# Minibinder design against a bacterial deaminase-reductase domain protein

The target was a bacterial bifunctional deaminase-reductase C-terminal domain-containing protein, possibly just one domain of it.

Target sequence: MGNIILYLHKSLDGVVSDPQRWMRFGDDMLEDALAYYDTLDTVVVGGHTYRSMAEYWQAAEKTSVSLLERAFARKINRINKIVLTRSPMELVWNHSQQLLLSDRETLIRDMEKLKRESGGKHISVESGIRTWRLFLQAGLFDEMRLFVHPVIAGQGEKLFSGLEPEVSMRLQNRIDFEGGVVLLHYRRA

Starting minibinder: METRLEFLKRILRNALEEEGIEAFSDAKLFILIAYMSGGGISEEEYEELKEFADELIEEAKEQ

The predicted pose of the binder on its target:
Amino acid sequence: MGNIILYLHKSLDGVVSDPQRWMRFGDDMLEDALAYYDTLDTVVVGGHTYRSMAEYWQAAEKTSVSLLERAFARKINRINKIVLTRSPMELVWNHSQQLLLSDRETLIRDMEKLKRESGGKHISVESGIRTWRLFLQAGLFDEMRLFVHPVIAGQGEKLFSGLEPEVSMRLQNRIDFEGGVVLLHYRRA
Amino acid sequence: METRLEFLKRILRNALEEEGIEAFSDAKLFILIAYMSGGGISEEEYEELKEFADELIEEAKEQ
Repeated sequence: MGNIILYLHKSLDGVVSDPQRWMRFGDDMLEDALAYYDTLDTVVVGGHTYRSMAEYWQAAEKTSVSLLERAFARKINRINKIVLTRSPMELVWNHSQQLLLSDRETLIRDMEKLKRESGGKHISVESGIRTWRLFLQAGLFDEMRLFVHPVIAGQGEKLFSGLEPEVSMRLQNRIDFEGGVVLLHYRRA
Repeated sequence: METRLEFLKRILRNALEEEGIEAFSDAKLFILIAYMSGGGISEEEYEELKEFADELIEEAKEQ
């Protein structure tokens, strides 16, 4: 049975919105993403970001001059993708399936099925503040891969506010990247 | 062929006009990724894309 992993970035002060304001990124982080994707069966993306992600990564595979970016594009373009939507949408990215959101119990059942069918590989929840909140609120995660960026953003949306009850986590690994980004890998206790 | 700069401008516009503000925010993140990954845009192009994104928002407010 595979695990559900929340994969997200935040500023030093906990902001998750408008990541272009505070995110640091480099080749060492892209190398980590390549290795991470080898552990995955499926990625989950929010309906609001799906099309732009599809356009960017499909173009990057063809035209990026970065060997690492092109290599990552090949992985994300070929991995199974579940797009979460409230209504039907056009699937423009290869290996995509849409999952229509209805209620929490249906989402839990569908994700448990996906975990059973994953062949021991994991499911990564990759994009959208609303998607991350939905999985947090439903308790639909086993692990968290959290990138903490060395910027106090000051303003913006925070992700973990309002969660009850508290959730205990156990640190599994930590990776320091150039530029002061830290990856914290937690599992649920 | 469409240059990478022209492509990234088109992604920004399409995200704002067709998908909404959340998609637009993600499109801006892709601009950052393209710049920081060594993916072929210069600092000047990155600054141009940021200005273009601001112009798109201003155009939308005027309508």

All structures here were predicted, and every effect was computed from the modelled interface rather than measured.

## The target helix around Arg51 and Tyr56

Step 1 applied E19D/F30L to the starting design. Glu19, in the binder's first helix, had formed a salt bridge with target Arg51, while Phe30, in the second helix, had rested against target Ser52, Met53 and Tyr56. The pair was predicted to stabilize the complex and became the incumbent. Asp19 kept the salt bridge, and Leu30 kept Ser52 and Tyr56. Binder Glu18 also paired with Arg51, binder Ile33 reached target Trp57, and the backbone of binder Ala34 hydrogen-bonded to Tyr56. Shorter side chains may have let the helices settle closer, though neither substitution could be credited alone.

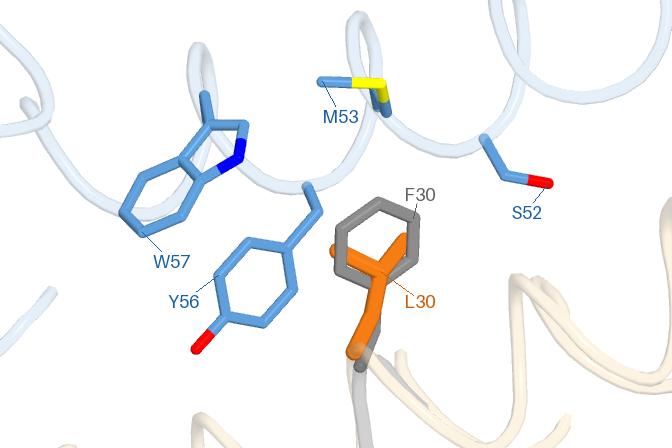
F30L beside target Ser52, Met53, Tyr56 and Trp57, with the old side chain in gray, the new one in orange and target residues in blue. These views use one predicted model apiece and draw its polar contacts as dashes; some don't hold up in repeat predictions, and the text doesn't count them.

Step 2 tried L30N, replacing the leucine that lay against target Ser52 and Tyr56. By the model, this design was less likely to bind. Asn30 still touched Tyr56 and made a backbone hydrogen bond to it, but left Ser52, and the salt bridge from binder Glu18 to target Arg51 disappeared. A polar amide probably suited this largely nonpolar patch less well than leucine.

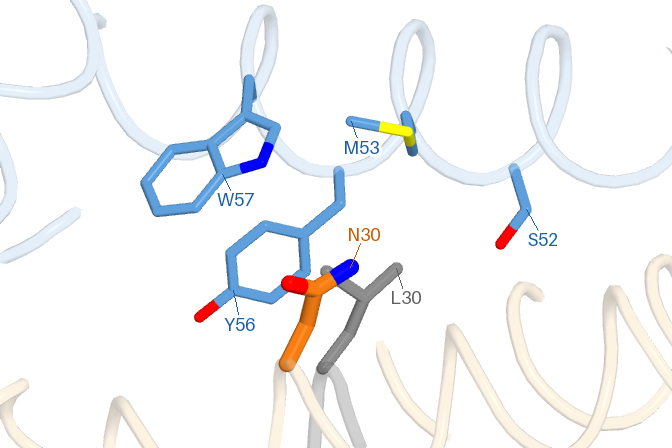
L30N with target Ser52, Met53, Tyr56 and Trp57.

In step 3, A15H replaced a first-helix alanine that only grazed target Ser52. It was computed to be strongly unfavorable. The model could not place the binder with any certainty, so there were no reliable contacts to interpret. There may simply have been no room for a ring so close to the target helix.

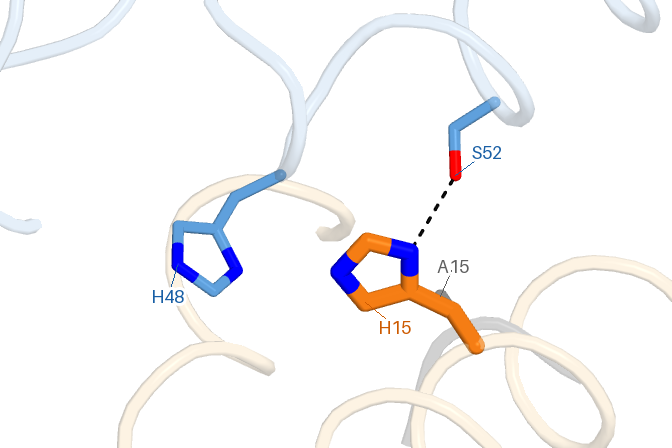
A15H near target His48 and Ser52.

Step 4 combined R4S/D19E in the first helix, where Arg4 had a salt bridge with target Glu69 and Asp19 had one with target Arg51. The combination was predicted to be harmful. Ser4 found no consistent partner, and Glu19 merely brushed target Gly47, His48 and Arg51. Binder Glu18 lost its bridge too. Broken charge pairs at both ends of the helix were the likely cost, but the share due to each substitution was unknown.

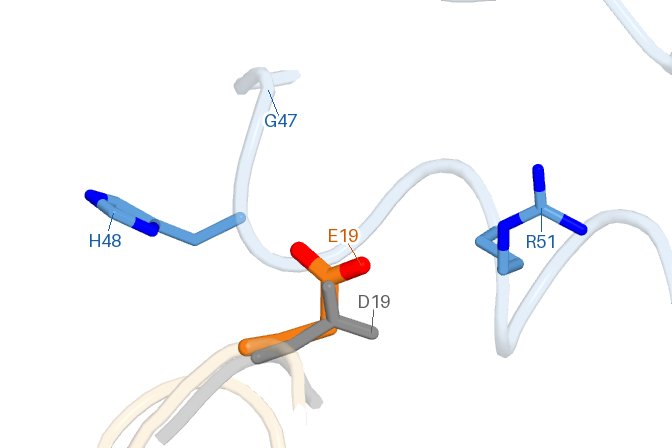
D19E with target Gly47, His48 and Arg51.

Step 5, A15G/E18D, shortened binder Ala15, which lightly touched target Ser52, and binder Glu18, which paired with target Arg51. The prediction was a destabilized complex. Gly15 stayed in faint contact with Ser52, while Asp18 approached Arg51 without forming a bridge. Aspartate may have been too short, and glycine tends to loosen helices, so either could have been responsible.

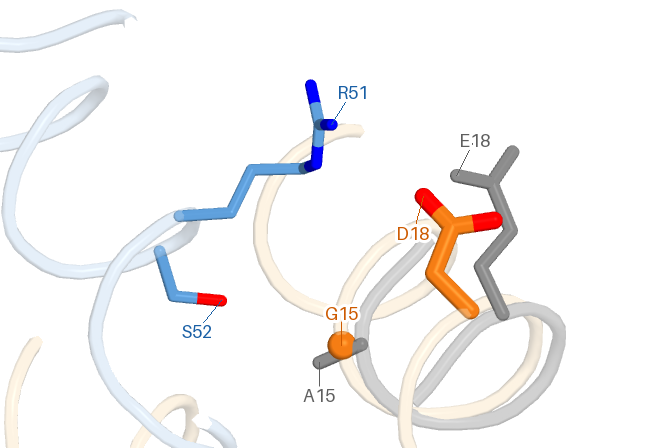
E18D and A15G with target Arg51 and Ser52.

## The binder's second helix and the adjoining loop

Step 6 introduced D26M at a second-helix aspartate that sat against target Thr49. This was computed to be favorable, and it was carried into the incumbent. Met26 kept Thr49 and extended to target Met53, and the backbone of binder Ala23 gained a hydrogen bond to target Ser52, although a few contacts elsewhere lapsed. Burying a carboxylate is costly, and a flexible nonpolar side chain probably filled this space more comfortably.

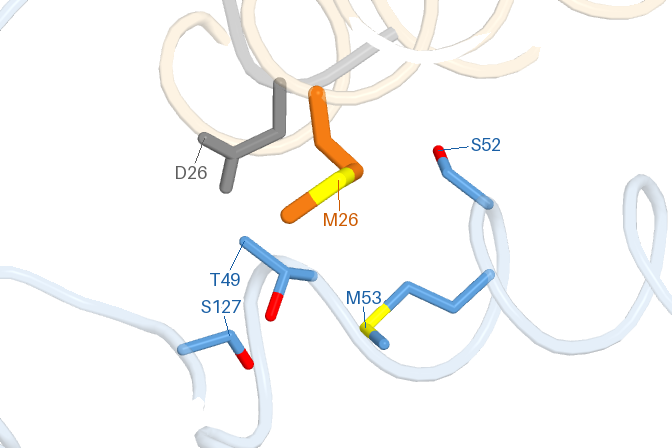
D26M among target Thr49, Ser52, Met53 and Ser127.

Step 7 was A34P/G38D. Ala34, in the second helix, had marginal contact with target Tyr56 and Glu69, and Gly38, in the following loop, skimmed target Ser66. The model made this variant far less likely to bind. Pro34 pressed against Tyr56, Asp38 came near target Asp27 and Ser66, and binder Ala23 lost its backbone hydrogen bond. Proline may have distorted the helix, or the new aspartate may have been repelled by Asp27; the step did not separate them.

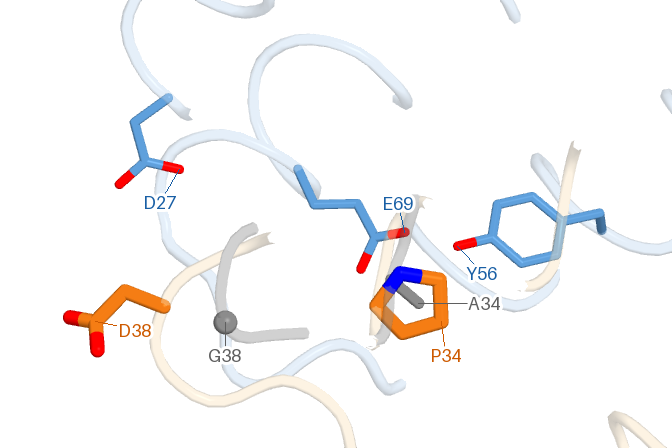
G38D and A34P with target Asp27, Tyr56 and Glu69.

In step 8, L29H/G40M changed a second-helix leucine nestled against target Pro19 and Met23, and a loop glycine just within reach of target Val65. Together they were predicted to destabilize the complex severely. His29 kept the leucine's partners, and Met40 spread across target Ser64, Val65 and Ser66, while the Ala23 hydrogen bond was again lost from the binder. The added contact evidently did not compensate, perhaps because a polar ring faced nonpolar neighbors or because the loop needed its glycine.

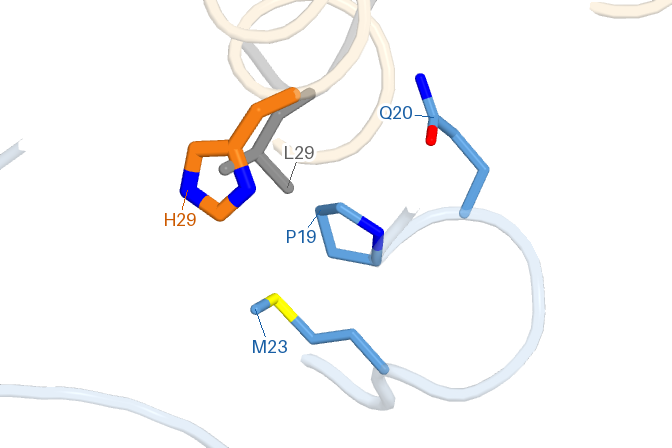
L29H beside target Pro19, Gln20 and Met23.

Step 9 made K28M/M36Q in the second helix. Lys28 had leaned on target Gln20, and Met36 on target Arg24 and Phe25. The pair was predicted to be helpful and became the incumbent. Met28 stayed on Gln20, and Gln36 hydrogen-bonded to the backbone of Phe25. Binder Ser37 also met target Gly26, binder Phe7 met target Glu55, and the backbone of binder Leu30 bonded to target Tyr56. An amide is a natural partner for exposed loop backbone, which may explain the gain, but Met28 could also have contributed.

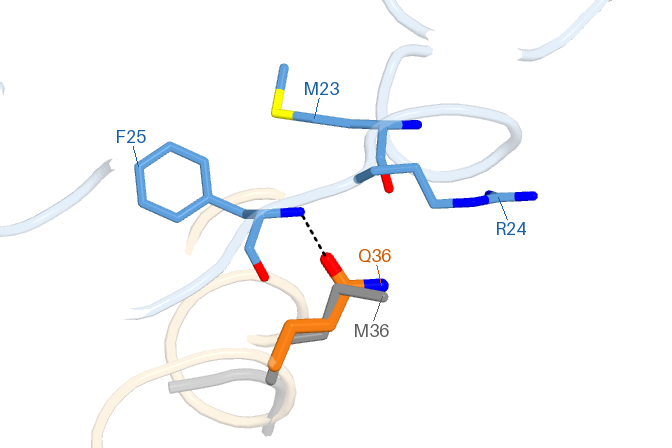
M36Q with target Met23, Arg24 and Phe25.

Step 10 tested S37M at the binder loop serine that now lay against target Gly26. It was computed to be unfavorable. Met37 reached the target's Leu30 instead, and backbone hydrogen bonds were lost from binder Gly38 to target Asp27 and from binder Leu30 to target Tyr56. The longer side chain probably pushed the loop out of its close fit.

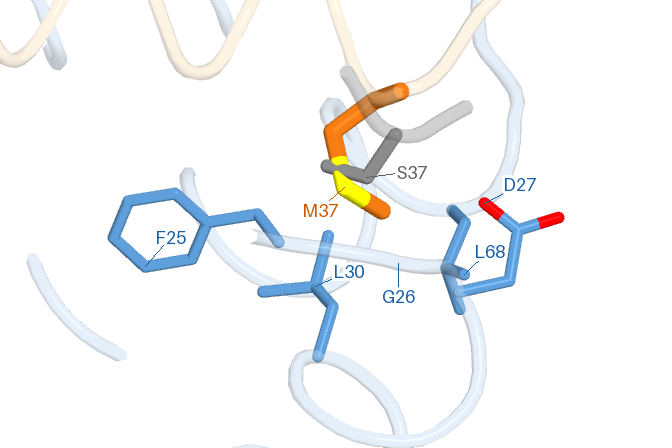
S37M with target Phe25, Gly26, Asp27, Leu30 and Leu68.

## The rim near target Phe25, Ala59 and Ser66

Step 11 paired F7L/G39F. Phe7, in the first helix, had covered target Glu55 and Ala59, whereas Gly39, in the loop, hardly met target Val65 and Ser66. The predicted effect was very harmful. Leu7 kept only a glancing contact with Ala59, and Phe39 lodged against target Leu30, Ser66, Leu68 and Glu69. Meanwhile, binder Glu22, Met26 and Leu30 lost hold of target His48, Ser52 and Met53, respectively. The binder seemed to have shifted, though this step alone could not show which substitution moved it.

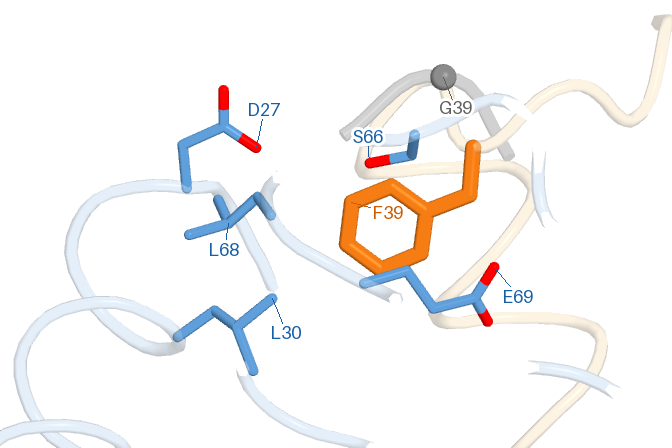
G39F with target Asp27, Leu30, Ser66, Leu68 and Glu69.

In step 12, I33A trimmed a second-helix isoleucine that touched target Met23 and Phe25. The model judged it about as likely to bind as the incumbent, which was retained. Ala33 kept only Phe25, but binder Leu29 and Leu32 now touched that ring as well, possibly making up for the missing bulk.

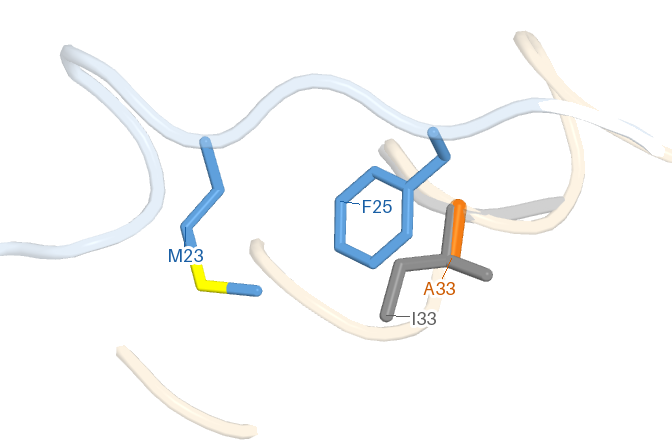
I33A with target Met23 and Phe25.

Step 13 applied G39F alone, at the loop glycine bordering target Val65 and Ser66. It was predicted to destabilize the complex sharply. Phe39 contacted target Leu30, Ser66 and Glu69, while binder Met26 again left target Ser52 and binder Leu30 left target Met53. This substitution was therefore enough to produce a loss like that of step 11. The ring probably acted as a wedge, or denied the loop a conformation available to glycine.

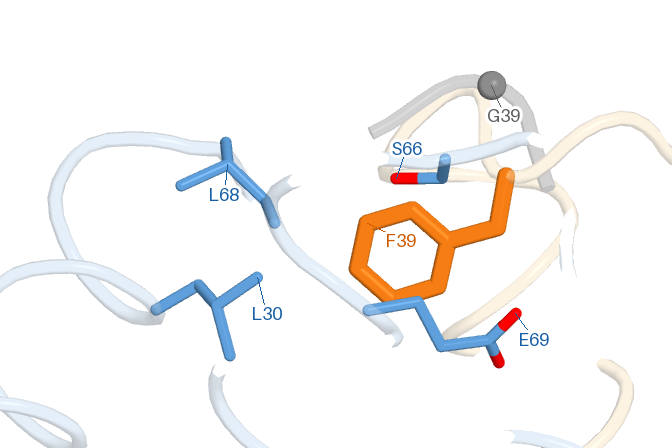
G39F with target Leu30, Ser66, Leu68 and Glu69.

Step 14 took F7L by itself, removing the binder ring that lay over target Glu55 and Ala59. It was predicted to be harmless, with no gain, and the incumbent stood. Leu7 still rested on Ala59, although binder Ile11 lost target Tyr56 and binder Glu22 lost target Thr49. An aromatic ring appeared dispensable here, which further implicated Phe39 in step 11.

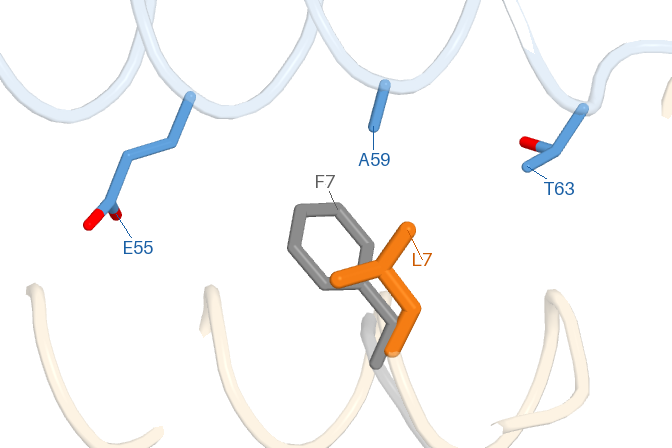
F7L near target Glu55, Ala59 and Thr63.

Step 15 returned to binder Ile33, the neighbor of target Met23 and Phe25, with I33V. This was computed to be neutral and was not carried forward. Like alanine, valine kept Phe25 and gave up Met23, suggesting that reaching Met23 from this position added little.

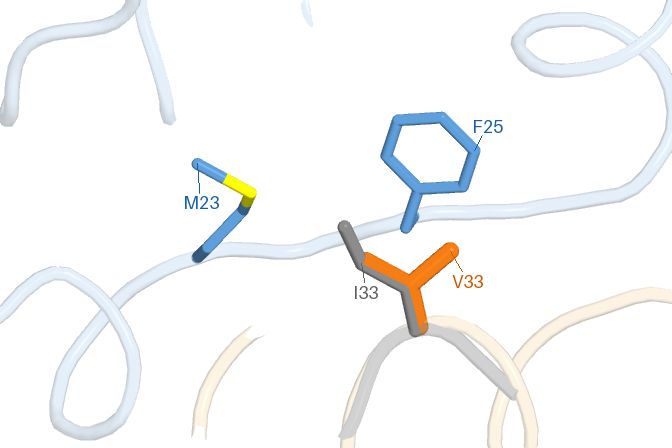
I33V with target Met23 and Phe25.

## Around target Tyr56, Glu69 and the Gly26 loop

Step 16 was R4K/S37M. Binder Arg4 had hydrogen-bonded to target Tyr56 and Ser64 and formed a salt bridge with target Glu69, while binder Ser37 adjoined target Gly26. By the model, the variant was less likely to bind. Lys4 held no lasting contact despite keeping the charge, and Met37 lay against target Phe25 and Leu30. Lysine lacks arginine's broad hydrogen-bonding group, but S37M had already been unfavorable alone, so any separate cost of R4K remained uncertain.

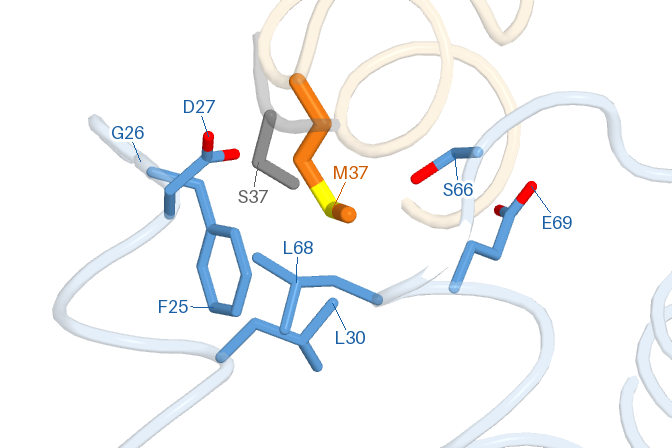
S37M with target Phe25, Gly26, Asp27, Leu30, Ser66, Leu68 and Glu69.

Step 17 enlarged binder Ala34, which sat at the fringe of target Tyr56 and Glu69, through A34V. The substitution was predicted to be harmful. Val34 made fuller contact with both, yet binder Leu30 lost its backbone hydrogen bond to Tyr56 and binder Phe7 left target Glu55. The branched side chain may have held the helix slightly off the target.

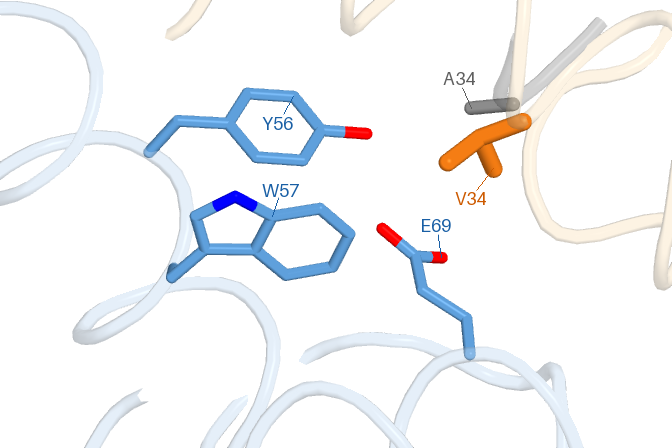
A34V with target Tyr56, Trp57 and Glu69.

Step 18 tried A34K at the same alanine, with its slight contacts to target Tyr56 and Glu69. The computed effect was unfavorable. Lys34 touched both and formed a salt bridge with Glu69, and binder Arg10 gained one with target Glu55. However, binder Glu22 left target His48, and binder Ala23 and Met26 lost their contacts with target Ser52. As with valine, extra bulk here seemed to disturb the fit elsewhere, outweighing the new charge pairs.

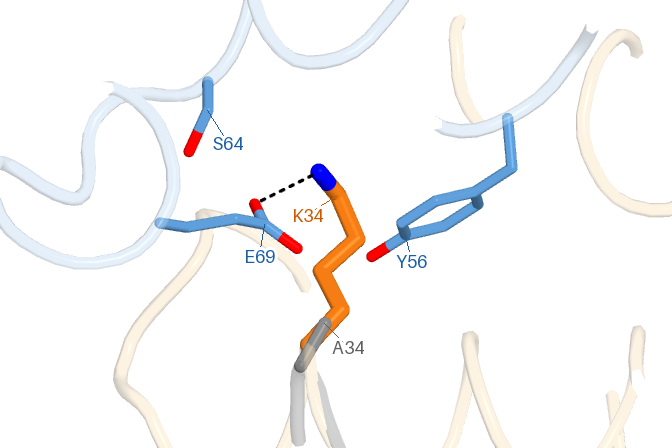
A34K with target Tyr56, Ser64 and Glu69.

## The resulting complex

The best design overall was the incumbent from step 9, carrying E19D/D26M/K28M/F30L/M36Q. By the model, it was far more likely to bind than the starting design, and its interface was predicted with confidence.

Final minibinder: METRLEFLKRILRNALEEDGIEAFSMAMLLILIAYQSGGGISEEEYEELKEFADELIEEAKEQ

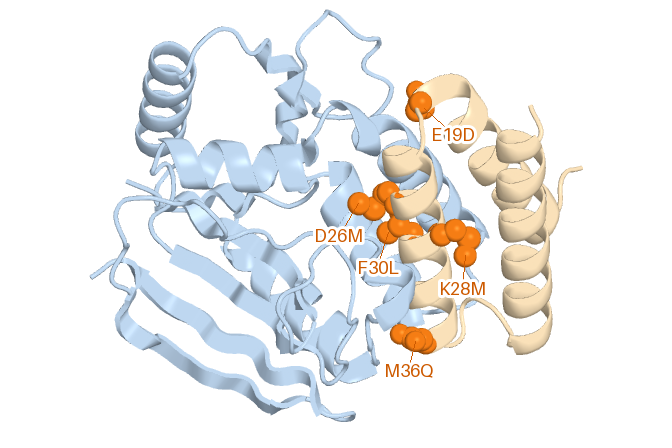
The whole final complex, with the target in pale blue, the binder in pale orange and side chains that differ from the start as orange spheres.

## What the target wants from a binder

The predictions favored a nonpolar center against target Thr49, Ser52, Met53, Tyr56 and Trp57, supplied by binder Met26 and Leu30, with binder Leu8 and Ile11 also covering Tyr56. Binder Leu29 lay on target Pro19 and Met23, and binder Met28 and Leu32 on target Gln20. There was some latitude nearby, since binder position 7 accepted phenylalanine or leucine, and position 33 accepted isoleucine, valine or alanine.

Around that center, the favored design used polar side chains with suitable reach: binder Glu18 and Asp19 for target Arg51, binder Arg4 for target Glu69, Tyr56 and Ser64, and binder Gln36 for the backbone of target Phe25. These were only ever changed in pairs with other substitutions, so their individual worth was less certain.

The predictions also favored small residues where the binder ran close to the target, most clearly at binder Ala15, Ala34, Ser37 and Gly39. They argued against adding bulk at those positions, even when it brought new contacts, and against placing a polar side chain such as asparagine at binder position 30.